# Side-chain swaps in a minibinder against a Pseudomonas TonB domain

The target is a TonB C-terminal domain-containing protein from Pseudomonas, possibly just one domain of the full protein.

Target sequence: MEGTVRLAYQVDSRDGSISQVTIKRSDHVLFSDAVKAAIAKARFVPWQVAKGEPVQTDVVQDLVFRMDEQSRSVTLDAQADLMQMQCKLFNLYLAQYRQIRSTQPLWQMDSVAVGIGMLAQTSRAAPTLVQFEQAQQALEAALPSIEQRCAGLPDMLFINAWPQPLRDRALKPL

The starting design is a 63-residue minibinder: MVYVYNRLRPEDGEEDEGRSDPDFQILSVPPARRRARVDSRIEIRSSGIVRRYRMTMPIALPD

Folding the sequences together gives this model.
């Protein structure tokens, strides 16, 4: 099943909050319900607007759902699941990702994206762009060694395959 | 709470020098057995000017 959803909303540049969400078009209620639930839990990284520009920014977003086999696979979507994931599952997801998304960067792979978020989060406040970029760079630099360790020790926890400084940083209490 | 960061990439042919637009959408991800990777196009409107971006994002699906 494929379909599109178009929605409109406003974003406050000061805190990234989303408001006034309106569904403009939806091919199927399944998709628009999923989109509304996701947007209700979304925000943007705050940013500076130029002098004289409005603080609120109008957004129109089109989302295209394609229900290919990879999109239906079991995916990791929570920090607790990542911390309990064994390398054998990471190895499987990595192989699938490379087969399906061979030209896409690894940071867009779900397991890596969740890991970057854990590294970027240093307080209860949303990470800054600099914090996110530093976390992305750090985890991406470690991925070759993580992949090598996970290939050799499939029963090891994925998080334990990380270099210890990164693992400690990701597990630090907020 | 787990945050996933979705980078806004300017569409081909868009100039992004000096833009006052966000770079990332942050998604707070609930537990889900299944997610779709969804392609998205975003139009940001400011002062009568429209700038276009693309990104991919995970969206939780019902079981």
């Amino acid at each position: 099943m494929e379909g599109t959803v178009r929605l409109a909303y406003q974003v406050d540049s000061r805190d990234g909050s989303i408001s006034q969400v309106t569904i403009k078009r939806s091919d199927h209620v399944l998709f628009s319900d999923a989109v509304k639930a996701a947007i209700a839990k979304a925000r943007f990284v705050p940013w500076q607007v130029a002098k004289g520009e409005p603080v609120q920014t109008d957004v129109v977003q089109d989302l295209v759902f394609r229900m290919d086999e990879q999109s239906r696979s079991v995916t990791l979507d929570a920090q607790a699941d990542l911390m309990q994931m064994q390398c054998k599952l990471f190895n499987l997801y990595l192989a699938q990702y490379r087969q399906i998304r061979s030209t896409q960067p690894l940071w867009q792979m779900d397991s890596v994206a969740v890991g970057i978020g854990m590294l970027a989060q240093t307080s209860r406040a949303a990470p800054t762009l600099v914090q996110f970029e530093q976390a992305q760079q750090a985890l991406e630099a470690a991925l070759p060694s993580i992949e090598q360790r996970c290939a050799g020790l499939p029963d090891m926890l994925f998080i334990n395959a990380w270099p210890q400084p990164l693992r400690d940083r990701a597990l630090k209490p907020l | 709470m787990v945050y996933v960061y979705n980078r806004l990439r300017p569409e081909d042919g868009e100039e992004d020098e000096g833009r006052s637009d966000p770079d990332f959408q942050i998604l707070s991800v609930p537990p889900a057995r299944r997610r779709a990777r969804v392609d998205s196009r975003i139009e940001i409107r400011s002062s009568g000017i429209v700038r276009r971006y693309r990104m991919t994002m995970p969206i939780a699906l019902p079981d």

The site takes in the target's strand from T57 to F65, its loop around F44 and W47, and helical residues including W107, D110 and F132. Nothing here is measured in a lab: structures and outcomes are all computed predictions.

Each mutant is built on the running best, initially the starting design. Swaps always refer to binder residues.

## 1. R37E/T56D

The R37E/T56D mutant looks like a far worse predicted binder than the running best. Binder R37 forms a salt bridge with target D110 and hydrogen-bonds to the backbone of Q108, while binder T56 only grazes Q108. The mutant has no reliable pose. Adding acids near D110 plausibly turns attraction into repulsion, though neither swap is isolated.

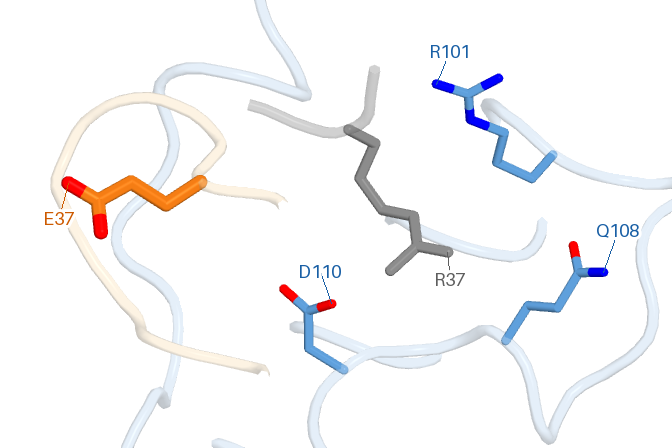
R37E overlaid on the earlier pose near target R101, Q108 and D110, with the old side chain gray, the new one orange and target residues blue. The close-ups each come from a single predicted structure, whose polar contacts are dashed; a bond that most other predictions lack is treated as absent in the text.

## 2. F24V/L27H

The predicted binding outlook for F24V/L27H is strongly negative. Binder F24 pairs its backbone with target V45 and rests its ring against V45 and L129, and binder L27 touches target A38. The model cannot place the mutant confidently. Valine has less reach and histidine is more polar, so both swaps could weaken hydrophobic packing.

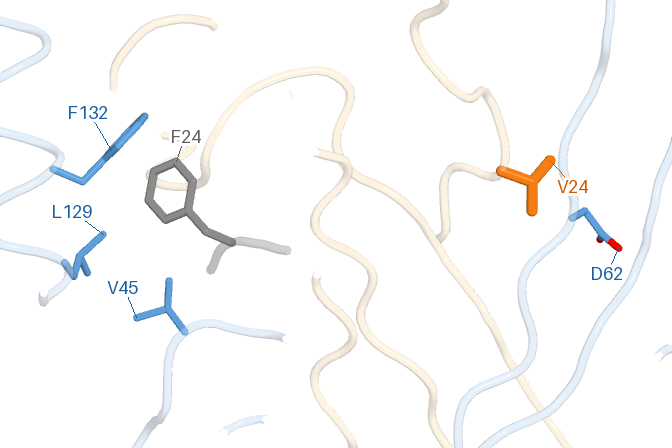
F24V overlaid on the earlier pose, with target V45, D62, L129 and F132.

## 3. Y5R/L27A

Per the model, binding after Y5R/L27A moves sharply downward, and no dependable pose remains. Binder Y5 lies against target V45, G117, P127 and F132, a nonpolar patch that probably suits a ring better than a charge. Alanine also shortens the binder side chain that reaches target A38. Either change could contribute.

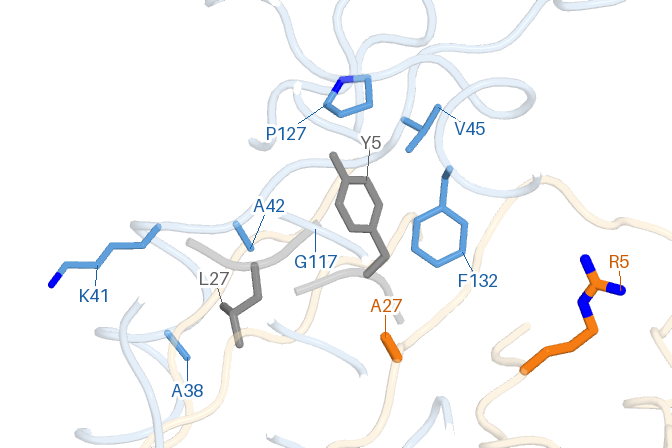
Y5R/L27A overlaid on the earlier pose, with target A38, K41, A42, V45, G117, P127 and F132.

## 4. F24H/R34H

For binding to the target, F24H/R34H is predicted to be very harmful, leaving the docking uncertain. Binder R34 sits in a loop and only brushes target S71 and S73. That makes F24H the likelier cause: histidine is aromatic, but smaller and more polar than the ring that meets target V45 and L129.

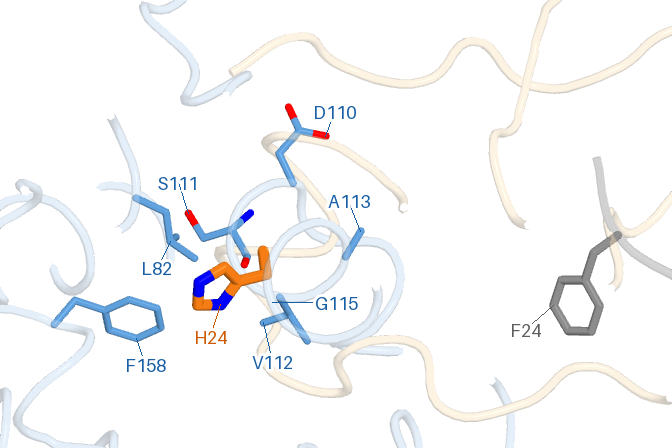
F24H overlaid on the earlier pose, with target D110, V112, A113 and F158 among the residues drawn.

## 5. R7P/T56P

The binder is changed by R7P/T56P, and what follows in the prediction is severe impairment. Binder R7 lies against target W107, while T56 hardly reaches the target. No convincing complex emerges. Both positions are in strands, where proline removes a backbone NH and restricts geometry, so the binder's own fold may suffer.

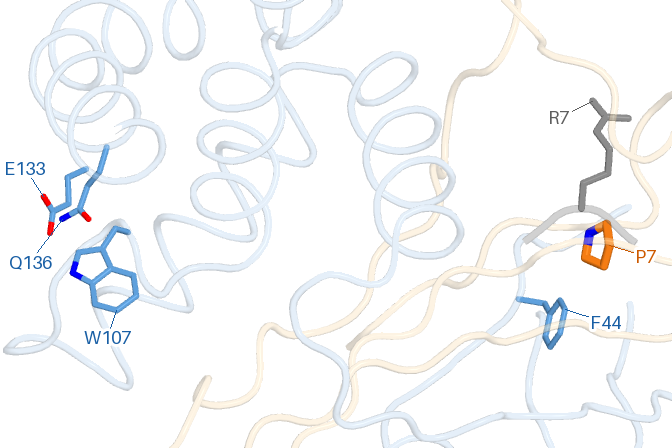
R7P with target F44, W107, E133 and Q136.

## 6. V4A/A36E

Judged against the running best, the V4A/A36E mutant's predicted hold on the target is looser. Binder V4 and A36 only skim target A113 and S71, respectively. Afterwards, A4 has no consistent contact and E36 reaches target M67.

The pose also shifts. Binder F24 picks up target F44, but binder Y5, L8 and S20 lose their packing with target V45, F44 and V49, respectively. Those losses may outweigh the gains.

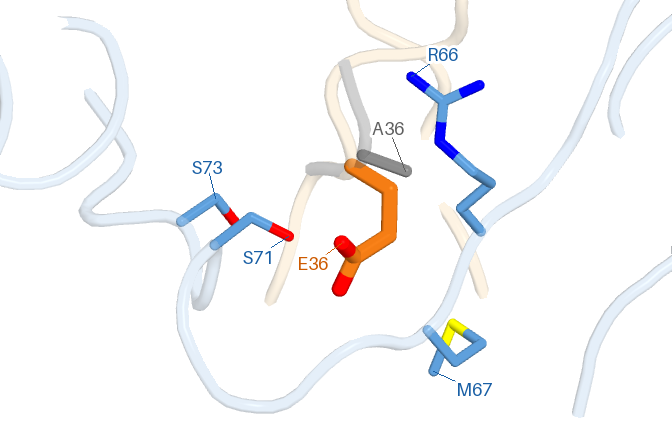
A36E with target R66, M67, S71 and S73.

## 7. F24H/A32S

The F24H/A32S mutant looks like a much worse binder in the model, with no trustworthy pose. Binder A32 is a loop residue in marginal contact with target T75. F24H has now fared badly with two different peripheral partners, which strengthens the inference that target V45 and L129 favor a larger, more hydrophobic ring.

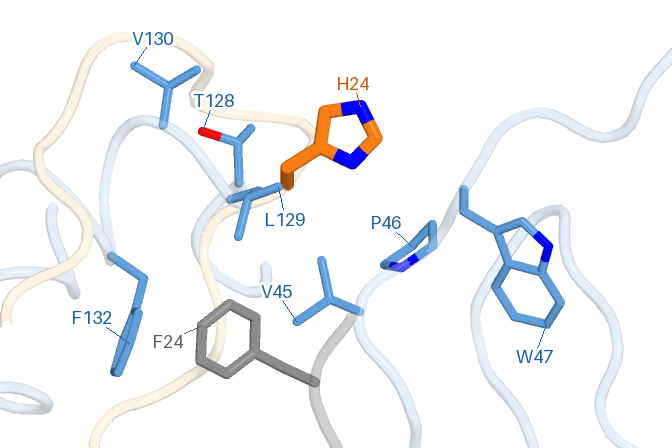
F24H overlaid on the earlier pose, with target V45, W47, L129 and F132 among the residues drawn.

## 8. I26E/R45I

The computed outlook for I26E/R45I is strongly negative, and the binder's placement is unresolved. Binder I26 pairs backbones with target R43 and nestles against R43, F44 and V45. Binder R45 pairs backbones with target D58. Both replacements could still make those bonds, so the side chains are the suspects, particularly a carboxylate at a hydrophobic contact.

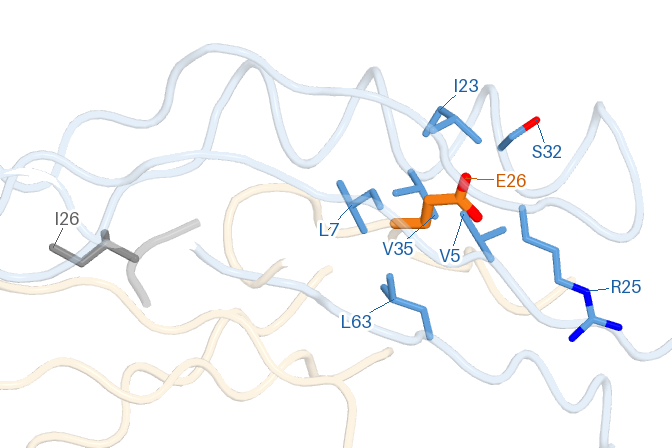
I26E overlaid on the earlier pose, with target L7, I23, V35 and L63 among the residues drawn.

## 9. T56E

Per the model, binding after T56E moves neither up nor down, so the swap is not kept. Where threonine only grazes target Q108, glutamate reaches target R101 and forms a salt bridge. The cost of desolvating the charges may cancel the benefit. Since an acid is tolerated here, R37E looks the likelier problem in mutant 1, although aspartate is not glutamate.

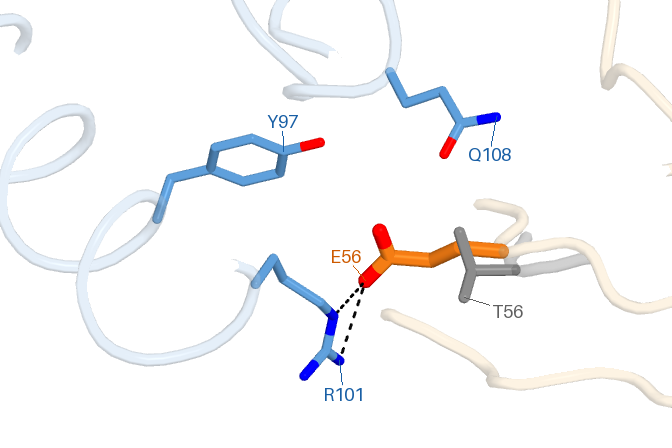
T56E with target Y97, R101 and Q108.

## 10. S40M/E43W

For binding, S40M/E43W is predicted to be very harmful. Binder S40 hydrogen-bonds to target Q61 and the backbone of D62, and binder E43 pairs backbones with target V60. The mutant yields no credible pose. Methionine removes the hydroxyl, and both swaps add bulk where the strands must lie close together, which may disrupt their pairing.

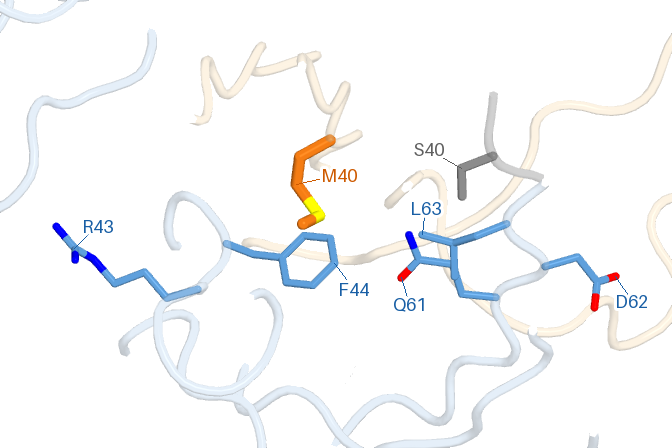
S40M overlaid on the earlier pose, with target R43, F44, Q61, D62 and L63.

## 11. F24Y/P58N

The binder is changed by F24Y/P58N, and the predicted result is enhancement. This becomes the running best. Binder Y24 keeps the backbone pairing with target V45 and the packing against V45 and L129. Binder N58 hydrogen-bonds to target D110, which proline only brushed, and replacing proline may also regularize the strand. The credit cannot be divided between the swaps.

Elsewhere, binder R9 gains a hydrogen bond to target Q108 and binder Q25 reaches target A42. On the cost side, binder R37 nears the like-charged target R101, binder S28 loses its backbone pairing with target K41, and binder I44 leaves target T57.

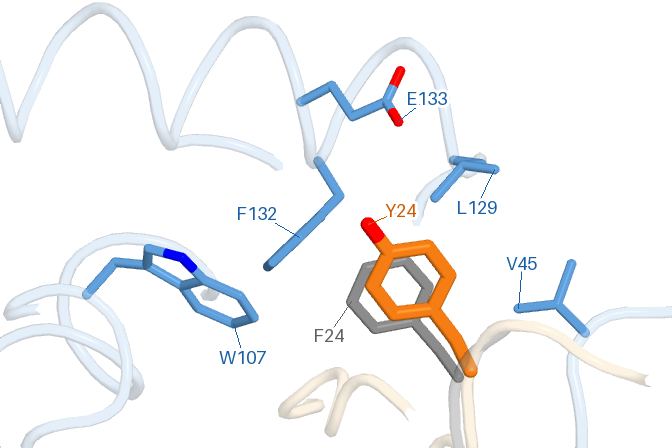
F24Y with target V45, W107, L129, F132 and E133.

## 12. Q25M/S28P

Judged against the running best, the Q25M/S28P mutant's modelled hold is firmer, and both swaps carry forward. Binder M25 covers target A42 and F44 as glutamine did, but with a better-matched nonpolar side chain. Binder P28 sits against target K41, which serine was scarcely touching. With the backbone pairing there already gone, proline may cost little. Either swap could supply the gain.

Binder V2 also gains target M118, and binder S40 gains packing with target Q61 while losing its bond to D62. The links from binder R9 to target Q108 and binder D39 to target R101 drop out.

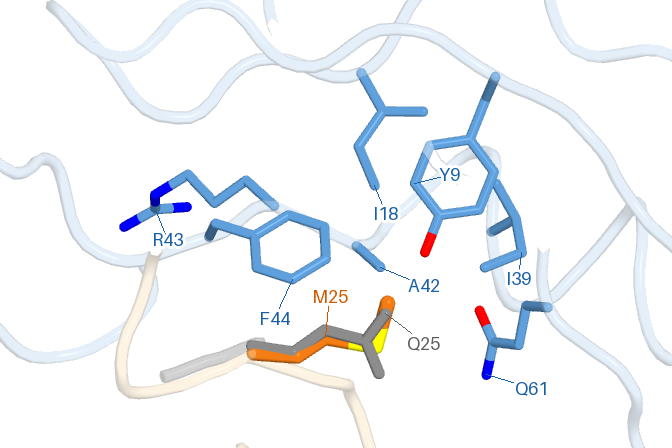
Q25M with target A42, R43, F44 and Q61 among the residues drawn.

## 13. A60H

The A60H mutant looks like a better predicted binder and becomes the running best. Alanine and histidine both make only glancing contact with target A34, so local contacts don't explain it. The effect may be indirect: binder R9 and D39 recover their links to target Q108 and R101, and binder Y24 reaches target F132, although binder P62 leaves target L30.

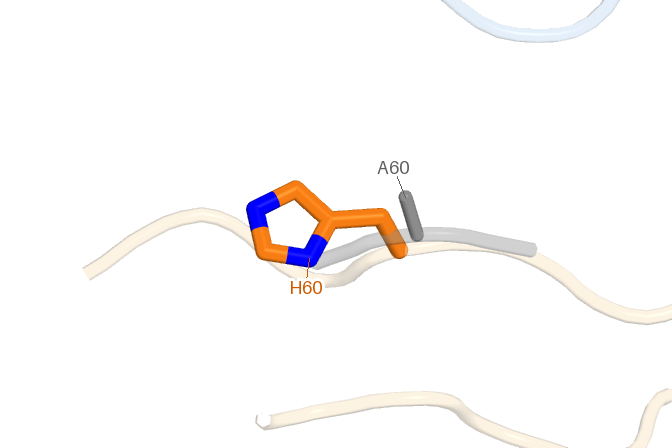
A60H, with no target residue close enough to be drawn.

## 14. A32L

The predicted binding outlook for A32L is negative. Binder A32 skirts target L76, D77 and D81, and leucine only skirts the two aspartates, an unpromising setting for a greasy side chain. Binder P62 regains target L30, but binder Y5 loses a hydrogen bond to the backbone of target T128. These small changes give no firm explanation.

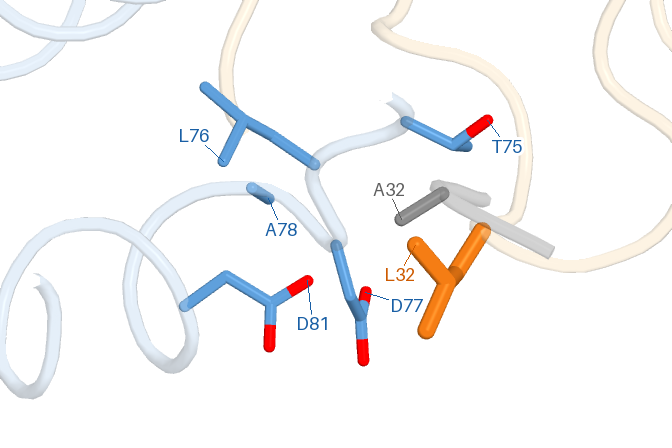
A32L with target T75, L76, D77, A78 and D81.

## 15. R7D/R45A

Per the model, binding after R7D/R45A falls steeply, and no reliable pose is found. Aspartate probably cannot match the reach of binder R7 across target W107. Binder R45 pairs through its backbone with target D58, and alanine removes a positive charge near that acid. Each arginine has now been replaced in two poor mutants, but never alone.

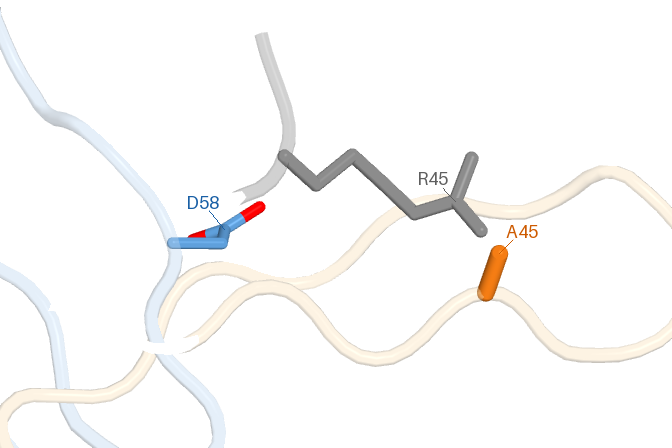
R45A overlaid on the earlier pose, with target D58.

## 16. P28M

For binding, P28M is predicted to be harmful. Methionine still contacts target K41, and binder R35 and L61 gain target A78 and M67, respectively. However, binder Y5 loses its hydrogen bond to the backbone of target L129, and binder R9 leaves target Q104 and Q108. Proline's rigidity may therefore help position distant parts of the binder.

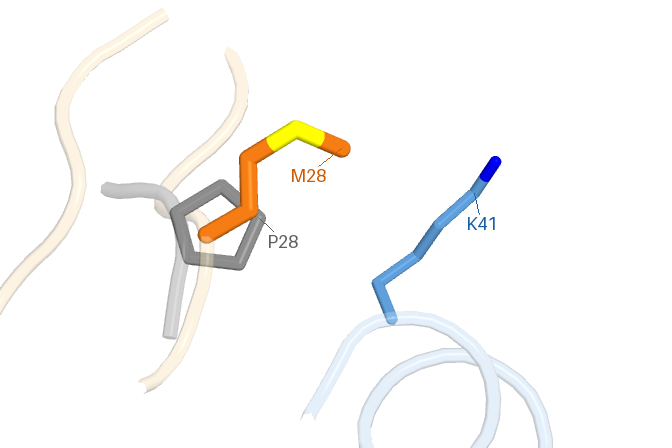
P28M with target K41.

## 17. S20F

The binder is changed by S20F, and what follows is predicted impairment. Binder S20 fits against target V49 and A50 and hydrogen-bonds to the backbone of A50. Phenylalanine keeps the binder's backbone bond to target W47 and still touches A50, but loses both the A50 hydrogen bond and the V49 contact. This spot seems to favor a small hydroxyl side chain.

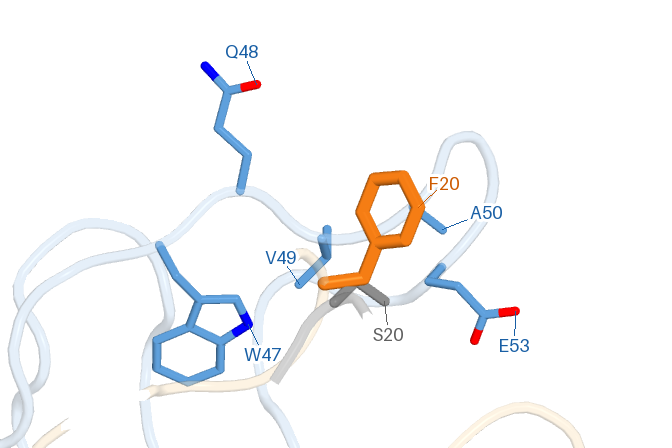
S20F with target W47, Q48, V49, A50 and E53.

## 18. P22M

Judged against the running best, the P22M mutant's computed hold is looser. Methionine retains proline's contacts with target F44 and W47 and adds V11 and T57. Yet binder S20 loses its backbone bond to W47, and binder R9 leaves target Q104 and Q108. The loop shape set by proline may matter more than extra reach.

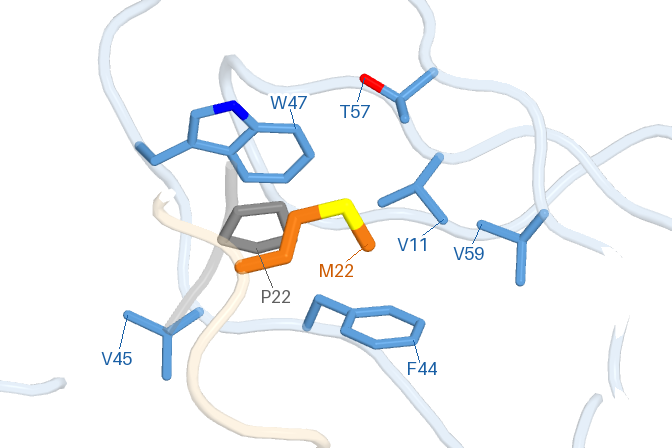
P22M with target V11, F44, V45, W47, T57 and V59.

## 19. M25L

The M25L mutant looks like neither a better nor a worse predicted binder, so methionine stays. Leucine covers target A42 and F44 just as methionine does, and also touches R43. Either medium-sized hydrophobic side chain appears to suit this patch.

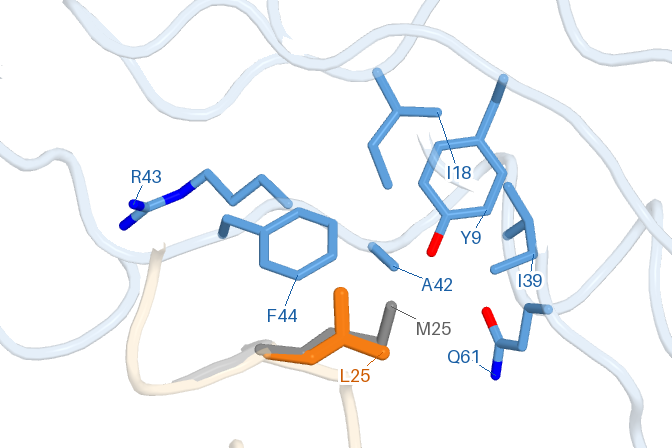
M25L with target A42, R43, F44 and Q61 among the residues drawn.

## What the predictions favor against this target

The overall best is mutant 13, carrying F24Y/Q25M/S28P/P58N/A60H. It has a confidently modelled interface and is predicted to bind far better than the starting design.

Final sequence: MVYVYNRLRPEDGEEDEGRSDPDYMILPVPPARRRARVDSRIEIRSSGIVRRYRMTMNIHLPD

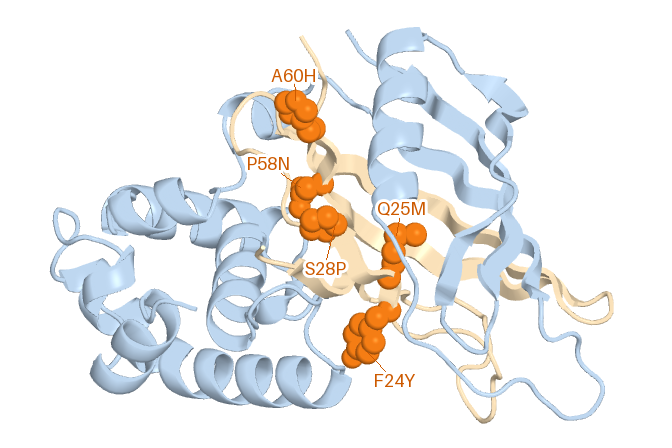
The whole final complex, with the target pale blue, the binder pale orange and side chains that differ from the start as orange spheres.

The modelled interface rests on backbone pairing: binder Y24 and I26 with target V45 and R43, and binder D39, R41, E43 and R45 with target V64, D62, V60 and D58.

Around that framework, the predictions favor large aromatic rings at binder 5 and 24, facing target V45, L129 and F132. They favor hydrophobic side chains at binder 25 to 27, with methionine or leucine at 25. Arginines at binder 7 and 37 and asparagine at 58 suit target W107 and D110, and serine at binder 40 suits target Q61. Much of this is inferred from paired swaps.

Single swaps give more direct support for serine at binder 20, proline at 22 and 28, alanine over leucine at 32, and histidine at 60, whose benefit appears indirect.

The predictions argue against charges on the nonpolar patches, an acid facing target D110, bulk along the paired strands and new prolines in mid-strand. They also caution against chasing contacts: a new salt bridge at binder 56 brings no predicted gain, and wider packing at binder 22 comes with weaker predicted binding.